Designing a minibinder against a cyanobacterial RNA-binding protein

The target was an RNA-binding protein from Cyanobacteriota, and the sequence used may represent just one of its domains.

Target sequence: MVVEAAQTWLTELLARMGMGTGVKVLPHTPDIWLEIDSVDLSPLQVTALLGEDGATLDAIQHLLNATIAVQFPDSPPAFSVELNGYRARRQAELEVLTQQAIAQVRSTGEPYSLENLSAADRRLVHLWVSEAADLETFSTGKEPHRILVIQPASLSP

The starting design was a minibinder of 66 residues: PEEEVLKVFAAVFEGGFSPEVEEEALRLIEEFLREARDDDRDRRLALAVLRLFGAIREIRREMERS

Folding the sequences together gives this model.
């Protein structure tokens, strides 16, 4: 029901953008992934759907999740929108960056700032760091200069 | 607030992304952004709508050139 609604919403959006392509559901945790089939998309169409640094794909994902939350208010699953492996590659890069930051904070005891992250990136880093009881995160500043700070939990007031 | 942004987007979606509907929707979203407070979830949603409209315009322009 909710997954079909999300799949349909994304498929219809793509069709109205002039792209009659399919959407596959890939079970993942914690998010369910919706993968846009790219086999019949031109390189220009793929580039346009991704946008600069994946910003268009992130916008599509945000709109999808906002629409689903209104339609299914009973704790719907979160969805990630994937195209051409972009999301998977970005997550892998972000995991490495996060582990390096965690290691540095644990080693030095000093806060470490991650810059040049999208809102989607900062959400993932926050979720990953939240699993460590000795660390905390917060975001500060405004877009496009909003940063995420990782620090020892003992520094929090 | 969030529902109002989504209603504007839904109207463009149902209208097939015609330029007239898009232009009115962009005006409403920009006015919403001028009135919204910083760090609002609705501000993030409105910015996502604006980005998507920009991408649609770019795709249509490129397809017309083909």
């Amino acid at each position: 029901m909710v997954v079909e609604a999300a799949q349909t919403w994304l498929t219809e959006l793509l069709a109205r953008m002039g792209m009659g392509t399919g959407v596959k559901v890939l079970p993942h945790t914690p998010d369910i992934w919706l993968e846009i089939d790219s086999v019949d998309l031109s390189p220009l169409q793929v580039t346009a759907l991704l946008g600069e640094d994946g910003a268009t794909l992130d916008a599509i994902q945000h709109l999808l999740n906002a629409t689903i939350a209104v339609q299914f208010p009973d704790s719907p699953p979160a969805f990630s929108v994937e195209l051409n492996g972009y999301r998977a590659r970005r997550q892998a890069e972000l995991e490495v960056l996060t582990q390096q930051a965690i290691a540095q904070v644990r080693s030095t005891g000093e806060p470490y700032s991650l810059e040049n992250l999208s809102a989607a990136d900062r959400r993932l880093v926050h979720l990953w760091v939240s699993e460590a009881a000795d660390l905390e995160t917060f975001s500060t500043g405004k877009e496009p200069h909003r940063i995420l700070v990782i620090q020892p939990a003992s520094l929090s007031p | 607030p969030e529902e109002e942004v989504l209603k504007v987007f839904a109207a463009v979606f149902e209208g097939g992304f015609s330029p007239e509907v898009e232009e009115e929707a962009l005006r409403l979203i920009e006015e919403f952004l001028r009135e919204a407070r910083d760090d609002d979830r609705d501000r993030r949603l409105a910015l996502a709508v604006l980005r998507l409209f920009g991408a649609i315009r770019e795709i249509r322009r490129e397809m017309e050139r083909s």

The site on the target was mostly helical. One stretch supplied Trp9, Glu12, Leu13 and Arg16, followed by Met17 and the loop residue Met19. Another ran from Ala55 to Val70 and included Thr56, Ala59, Ile60, His62, Leu63 and Ala66. Much of this surface was nonpolar, with polar and charged groups scattered through it.

In the starting design, the binder's Phe9 and Phe13 in helix 1, with Phe17 in the following loop, lay against the first stretch. Helix 3 covered the second, and its Leu52 reached both. All structures and binding effects described here were computed with a model, and none was measured. In each round, a script made a substitution in the running best, the most favorably ranked design up to that point.

Round 1 introduced E3R into helix 1, and predicted binding was better than that of the starting design. Neither the binder's Glu3 nor the arginine replacing it touched the target steadily. Elsewhere, the binder's Asp40 gained a hydrogen bond to the backbone of the target's Glu143, although this also brought like charges together. Reversing a charge could have had a longer-range electrostatic effect, but the contacts gave no clear explanation. E3R was carried forward.

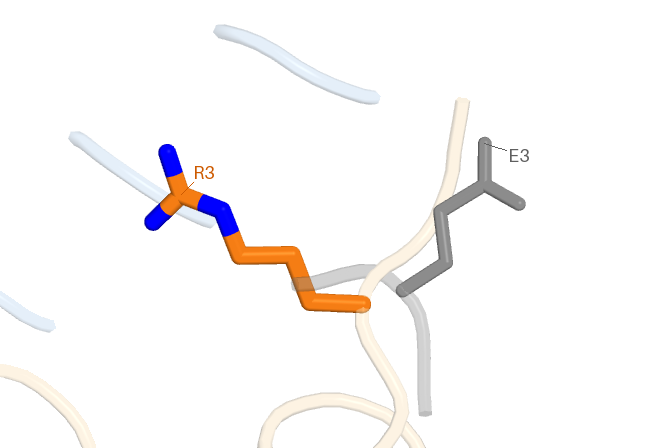
Close-up of E3R, with the old side chain gray and the new one orange; target residues, blue in these close-ups, are too distant to appear here. Only one of the repeated predictions is pictured each time, with dashes for its possible hydrogen bonds; some don't hold up in repeat predictions, and the text doesn't count them.

In round 2, after R44A in helix 3, the binder was predicted to hold the target about as tightly as the running best did. Its Arg44 had rested against the target's His62, Ala119 and Glu143, whereas alanine kept only Glu143. The binder's Asp40 also parted from Glu143, and its Ile59 from the target's Met19. The long arginine side chain seemed to contribute little overall, and the running best was unchanged.

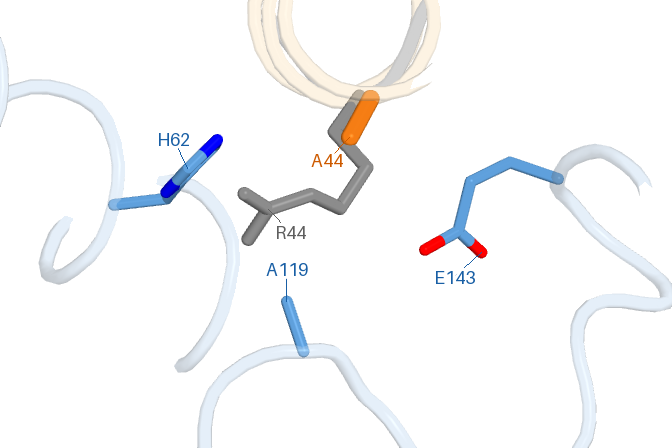
R44A, shown with the target's His62, Ala119 and Glu143.

With R37Q in round 3, the modelled complex stayed as stable as before. This binder loop position only grazed the target's Lys142, whether it held arginine or neutral glutamine. The hydrogen bond from the binder's Asp40 disappeared, as did the contact between its Arg44 and the target's Ala119, suggesting that these peripheral interactions mattered little. The substitution was not kept.

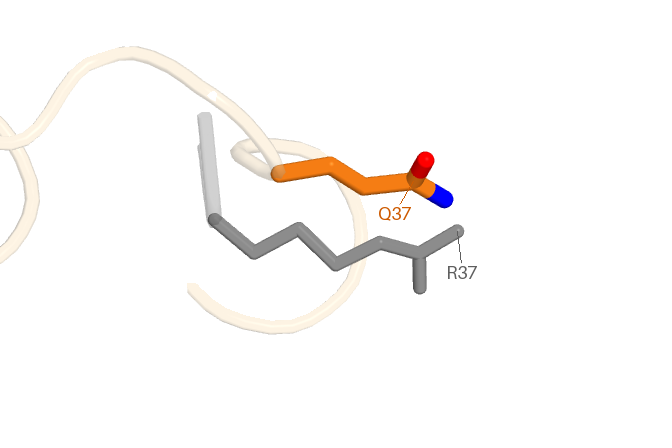
R37Q, with no target residue near enough to be drawn.

Round 4 applied R41K, which was predicted to be neutral for binding. The exchange preserved a positive charge in the same binder loop, and neither residue made a lasting contact with the target. The binder's Asp40 again left the target's Glu143 at no apparent cost, making that pairing an unlikely explanation for round 1. Arg41 was retained.

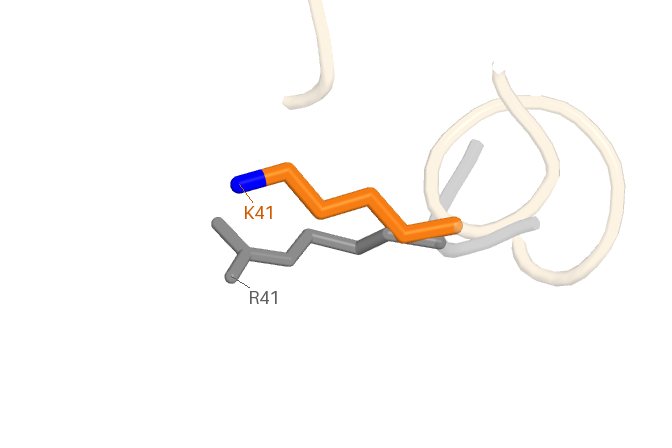
R41K, with no target residue within drawing range.

In round 5, computed binding after F13Y in helix 1 was better than that of the running best. The binder's Phe13 had packed against the target's Glu12, Leu13 and Arg16, with a backbone hydrogen bond to Arg16. Tyrosine kept the Leu13 and Arg16 interactions, exchanged Glu12 for packing against Trp9, and added a hydrogen bond to the Trp9 backbone. The Asp40 pairing dropped out once more. Tyrosine is phenylalanine with a hydroxyl group, so the gain plausibly came from adding a polar anchor while preserving the ring. E3R/F13Y became the running best.

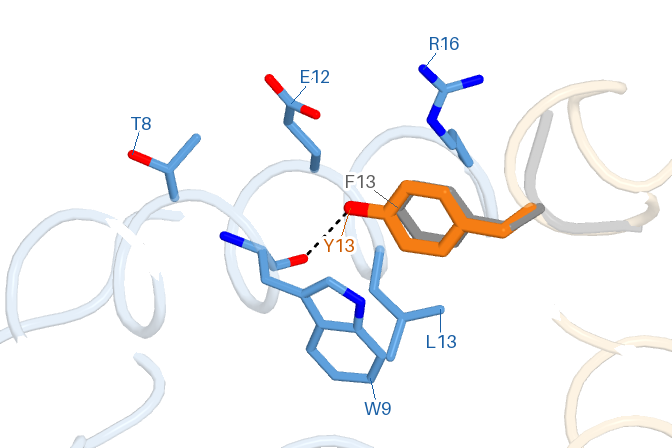
F13Y among the target's Thr8, Trp9, Glu12, Leu13 and Arg16.

After Y13I in round 6, the binder was expected to hold the target far more loosely than the running best did. Isoleucine still touched the target's Leu13 and Arg16, but it lost the Trp9 packing and the hydrogen bonds to both Trp9 and Arg16. New contacts from the binder's Phe9 to the target's Leu13, and from its Phe17 to the target's Met17, did not compensate. A short, branched side chain apparently could not span this patch, however hydrophobic it was. Tyr13 stayed.

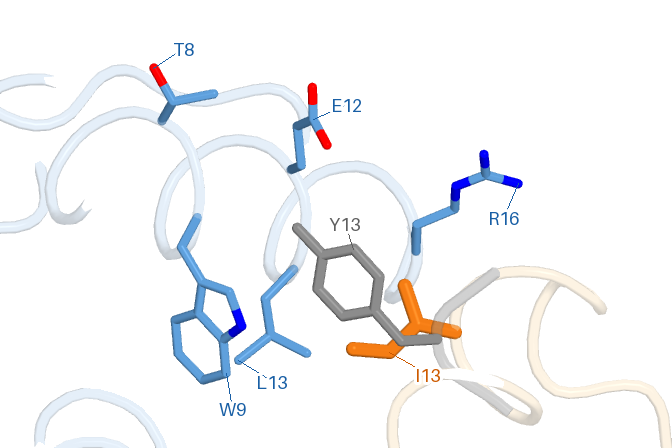
Y13I beside the target's Trp9, Glu12, Leu13 and Arg16.

Round 7 made E30R in helix 2, and the complex was predicted to remain about as strong as before. Neither side chain engaged the target steadily. This was the same charge reversal as in round 1, so simply making the binder more positive did not appear sufficient. It was not carried forward.

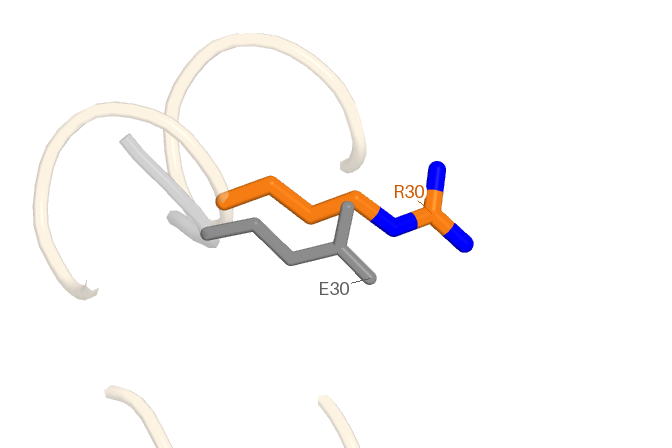
E30R, with no target residue close enough to show.

In round 8, A48S in helix 3 was predicted to be beneficial for binding. The binder's Ala48 had touched only the target's Ala59. Serine maintained that contact, reached the target's Leu63 and formed a hydrogen bond with its His62. A histidine ring can donate or accept a hydrogen bond, and serine offers a partner with very little extra bulk, which probably suited this close approach between helices. E3R/F13Y/A48S became the running best.

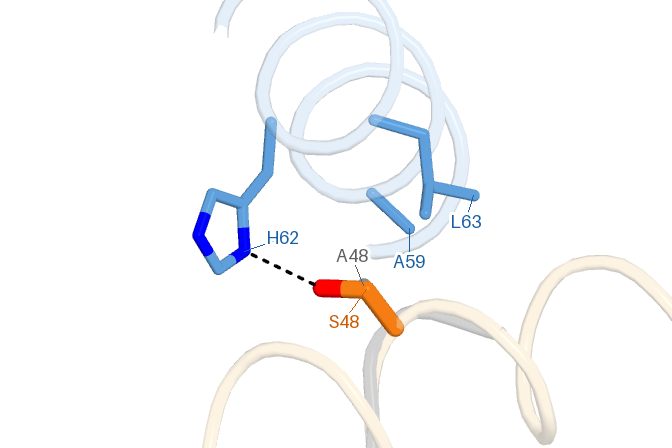
A48S with the target's Ala59, His62 and Leu63.

Following F17Y in round 9, predicted binding was far worse than that of the running best. The binder's Phe17 had reached from its loop to the target's Leu13 and Arg16, but tyrosine made no steady contact at all. The binder's Leu6 also lost touch with the target's Val70. Burying a hydroxyl without a partner is costly, and this one may have lacked either a partner or room. The chemical change that helped at position 13 thus did not transfer, and Phe17 was kept.

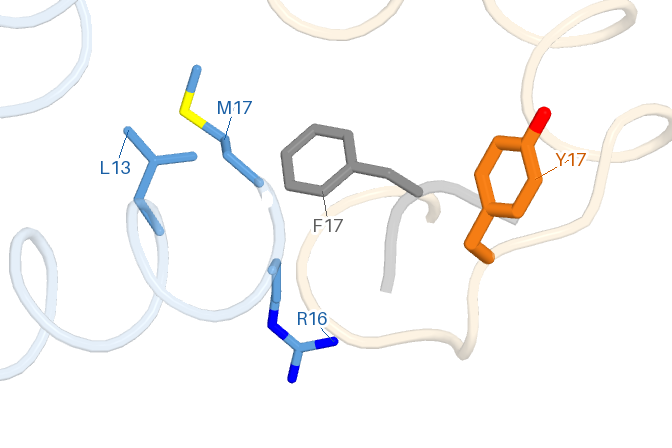
F17Y near the target's Leu13, Arg16 and Met17.

After R51Q in round 10, the modelled binder gripped the target about as tightly as the running best did. Like arginine, glutamine lay along the target's Ala55, Thr56 and Ala59 from helix 3, and it added a hydrogen bond to Thr56. The binder also gained contacts from its Asp38 to the target's Lys142 and from its own Ala55 to Thr56, while its Ile59 left the target's Met19. The positive charge seemed unnecessary, and the extra hydrogen bond brought no net gain. Arg51 remained.

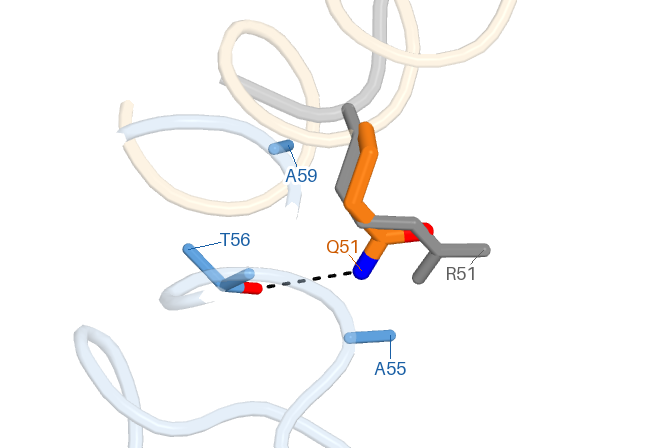
R51Q alongside the target's Ala55, Thr56 and Ala59.

Round 11 brought E62A, which left the computed strength of the complex essentially unchanged. The binder's Glu62, far along helix 3, had leaned on the target's Leu44, which alanine scarcely reached. Meanwhile, the binder's Asp38 formed a salt bridge with the target's Lys142. Either the Leu44 contact was worth little or the two changes offset each other. The substitution was set aside.

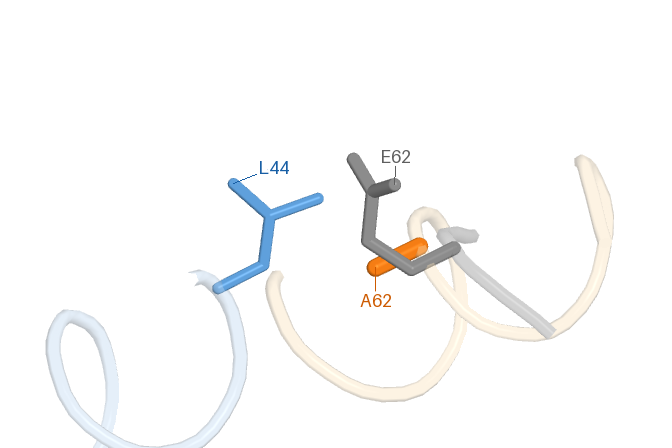
E62A next to the target's Leu44.

Round 12 repeated E30R, now in the design containing Ser48, and it was predicted to be neutral for binding. Position 30 still had no stable contact with the target. The binder's Leu6 slipped off the target's Val70, so that loss alone was unlikely to explain the large drop in round 9. The running best stood.

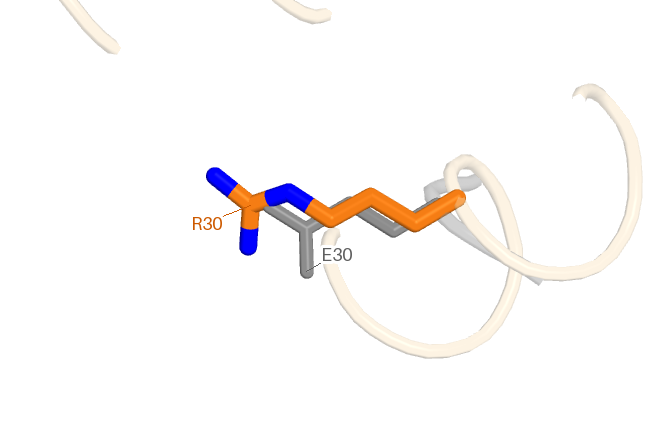
E30R, again with no target residue near enough to appear.

In round 13, R44A was tried on the newer background, and predicted binding was on par with that of the running best. The binder's Arg44 had been packing against the target's His62, while alanine only brushed His62 and Glu143. As in round 2, this side chain appeared dispensable, but removing it offered no advantage, so it stayed.

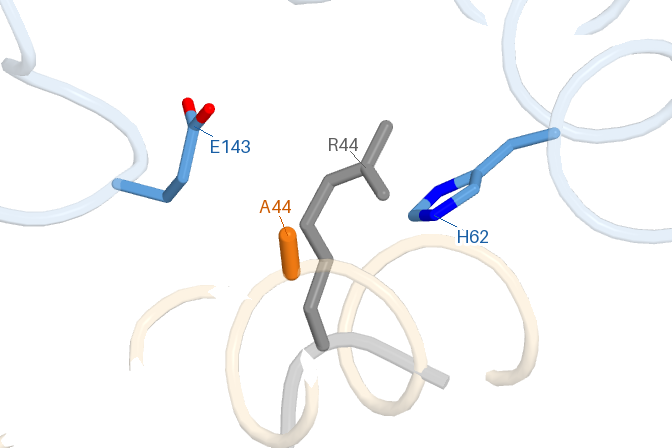
R44A with the target's His62 and Glu143.

After Y13E in round 14, the binder was predicted to hold the target more loosely than the running best did. Glutamate retained packing against the target's Leu13 and Arg16 but lost Trp9 and tyrosine's hydrogen bonds, and it formed no salt bridge with Arg16. The binder's Phe9 gained the target's Leu13 and its Glu14 made a backbone hydrogen bond to Arg16, while the contacts with the target's Val70 and Met19 lapsed. Loss of the ring and its anchor probably explained the decline, though the contacts did not clearly show why it was smaller than with isoleucine. Tyr13 was retained.

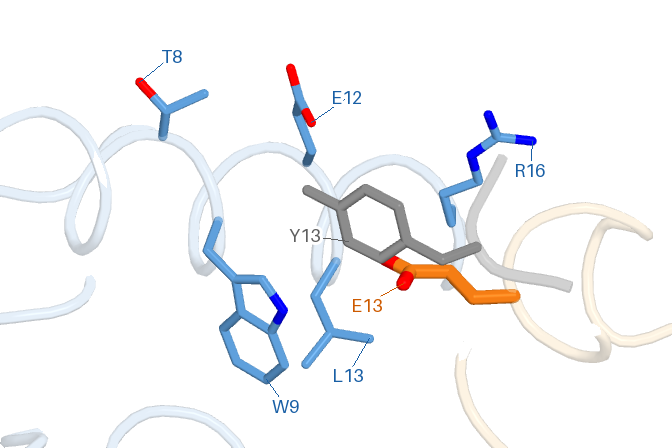
Y13E among the target's Trp9, Glu12, Leu13 and Arg16.

Round 15 made the reversion Y13F, and the modelled complex weakened. Phenylalanine packed against the target's Trp9, Glu12, Leu13 and Arg16 and kept the backbone hydrogen bond to Arg16, but its ring could not hydrogen bond to the Trp9 backbone. The binder's Leu6 also left the target's Val70. Because only the hydroxyl had been removed, this result supported the reading of round 5, and tyrosine stayed.

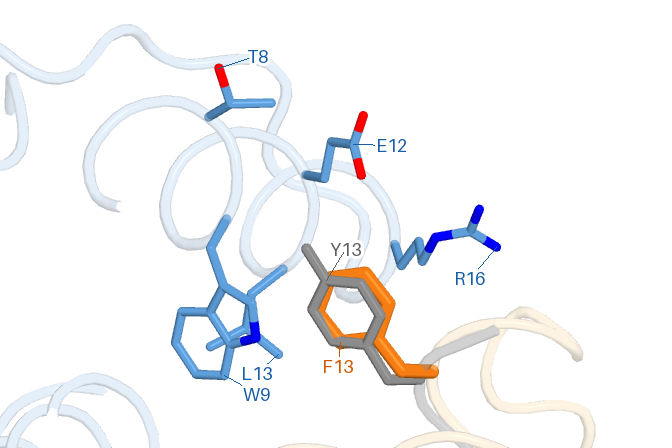
Y13F against the target's Trp9, Glu12, Leu13 and Arg16.

In round 16, L45V in helix 3 was predicted to be neutral for binding. The binder's Leu45 had sat against the target's His62 and Leu63, whereas the shorter valine only skimmed those residues and Ala66. The Leu6 contact with the target's Val70 vanished, and so did the hydrogen bond from the binder's Ser48 to His62. The contacts did not explain this tolerance, and it cautioned against crediting that bond alone for round 8. Leu45 was kept.

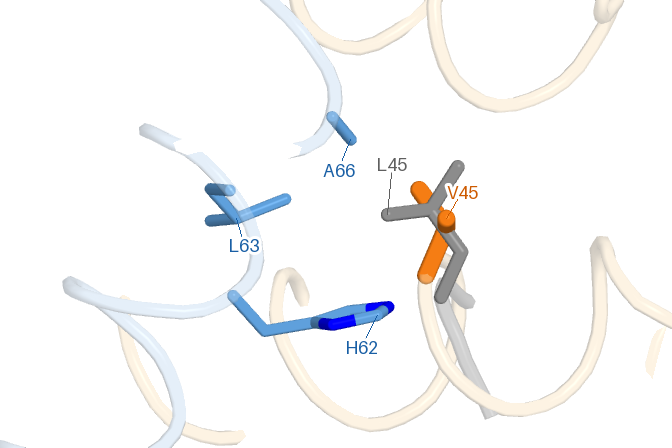
L45V facing the target's His62, Leu63 and Ala66.

With I56W in round 17, expected binding matched that of the running best. Both isoleucine and tryptophan packed from helix 3 onto the target's Met17. The binder's Phe17 also reached that methionine, and its Glu14 gained a backbone hydrogen bond to the target's Arg16. There seemed to be room for a larger nonpolar side chain but no reward for it, and Ile56 remained.

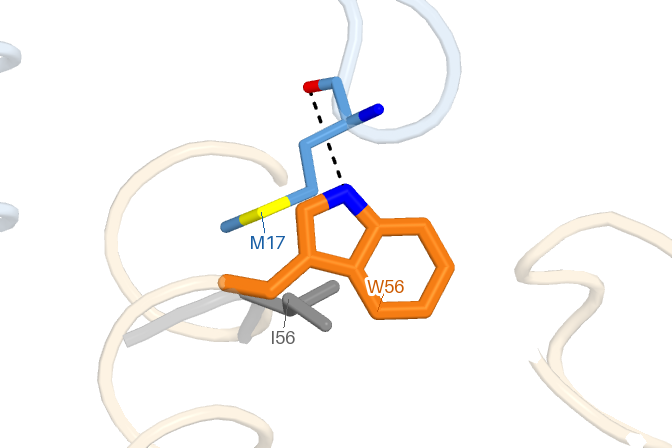
I56W beside the target's Met17.

After Y13R in round 18, the binder's predicted hold on the target was looser than that of the running best. Arginine preserved the packing and hydrogen bond with the target's Trp9 and added a salt bridge to its Glu12, but gave up Leu13 and Arg16. The binder's Glu14 bonded to Arg16 through the backbone and its Arg44 touched the target's Glu143, while its Leu6 left Val70. Polar anchoring apparently could not replace the ring's broad packing, so Tyr13 stayed.

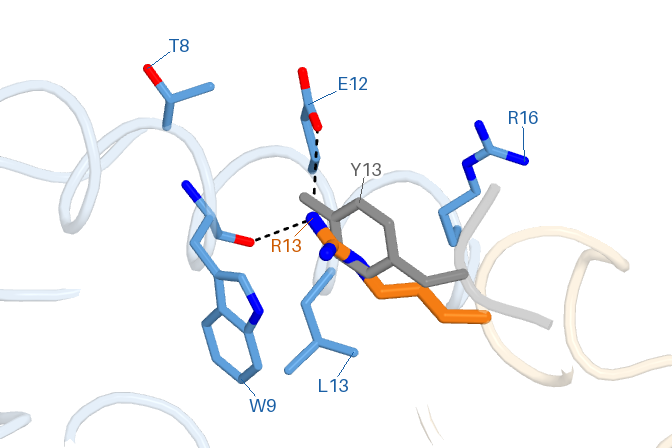
Y13R with the target's Trp9, Glu12, Leu13 and Arg16.

The best design overall was E3R/F13Y/A48S. It was predicted to bind far better than the starting design, and its interface was modelled with confidence.

Final sequence: PEREVLKVFAAVYEGGFSPEVEEEALRLIEEFLREARDDDRDRRLALSVLRLFGAIREIRREMERS

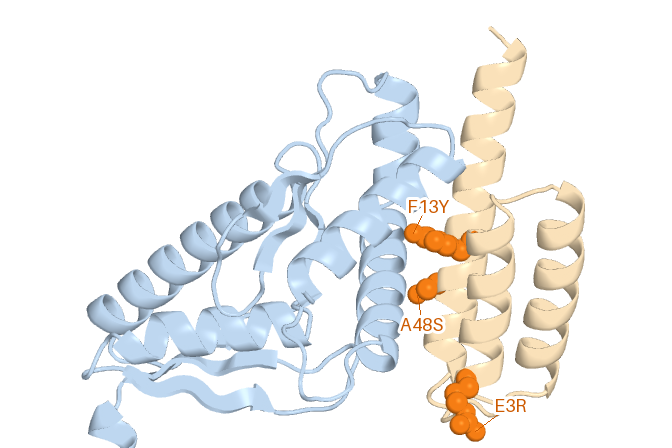
The whole final complex, with the target pale blue, the binder pale orange and the side chains that differ from the start as orange spheres.

Taken together, the predictions favored a binder with two aromatic residues at the target's Leu13 and Arg16. Position 13 was best served by tyrosine, which combined ring packing with a hydrogen bond to the backbone of the target's Trp9. Position 17 favored phenylalanine over tyrosine. On helix 3, the small, polar Ser48 was preferred to alanine opposite the target's Ala59, His62 and Leu63. Arg3 was also favored, for reasons the contacts left open.

The binder's Leu6, Phe9, Val49, Leu52 and Ile59 supplied further nonpolar packing, although they were never substituted and their importance remained untested. Positions 30, 37, 41, 44, 45, 51, 56 and 62 tolerated the replacements tried without predicted gain. The changes to avoid, according to the predictions, were removing the ring or hydroxyl of Tyr13, especially by substituting isoleucine, and adding a hydroxyl to Phe17.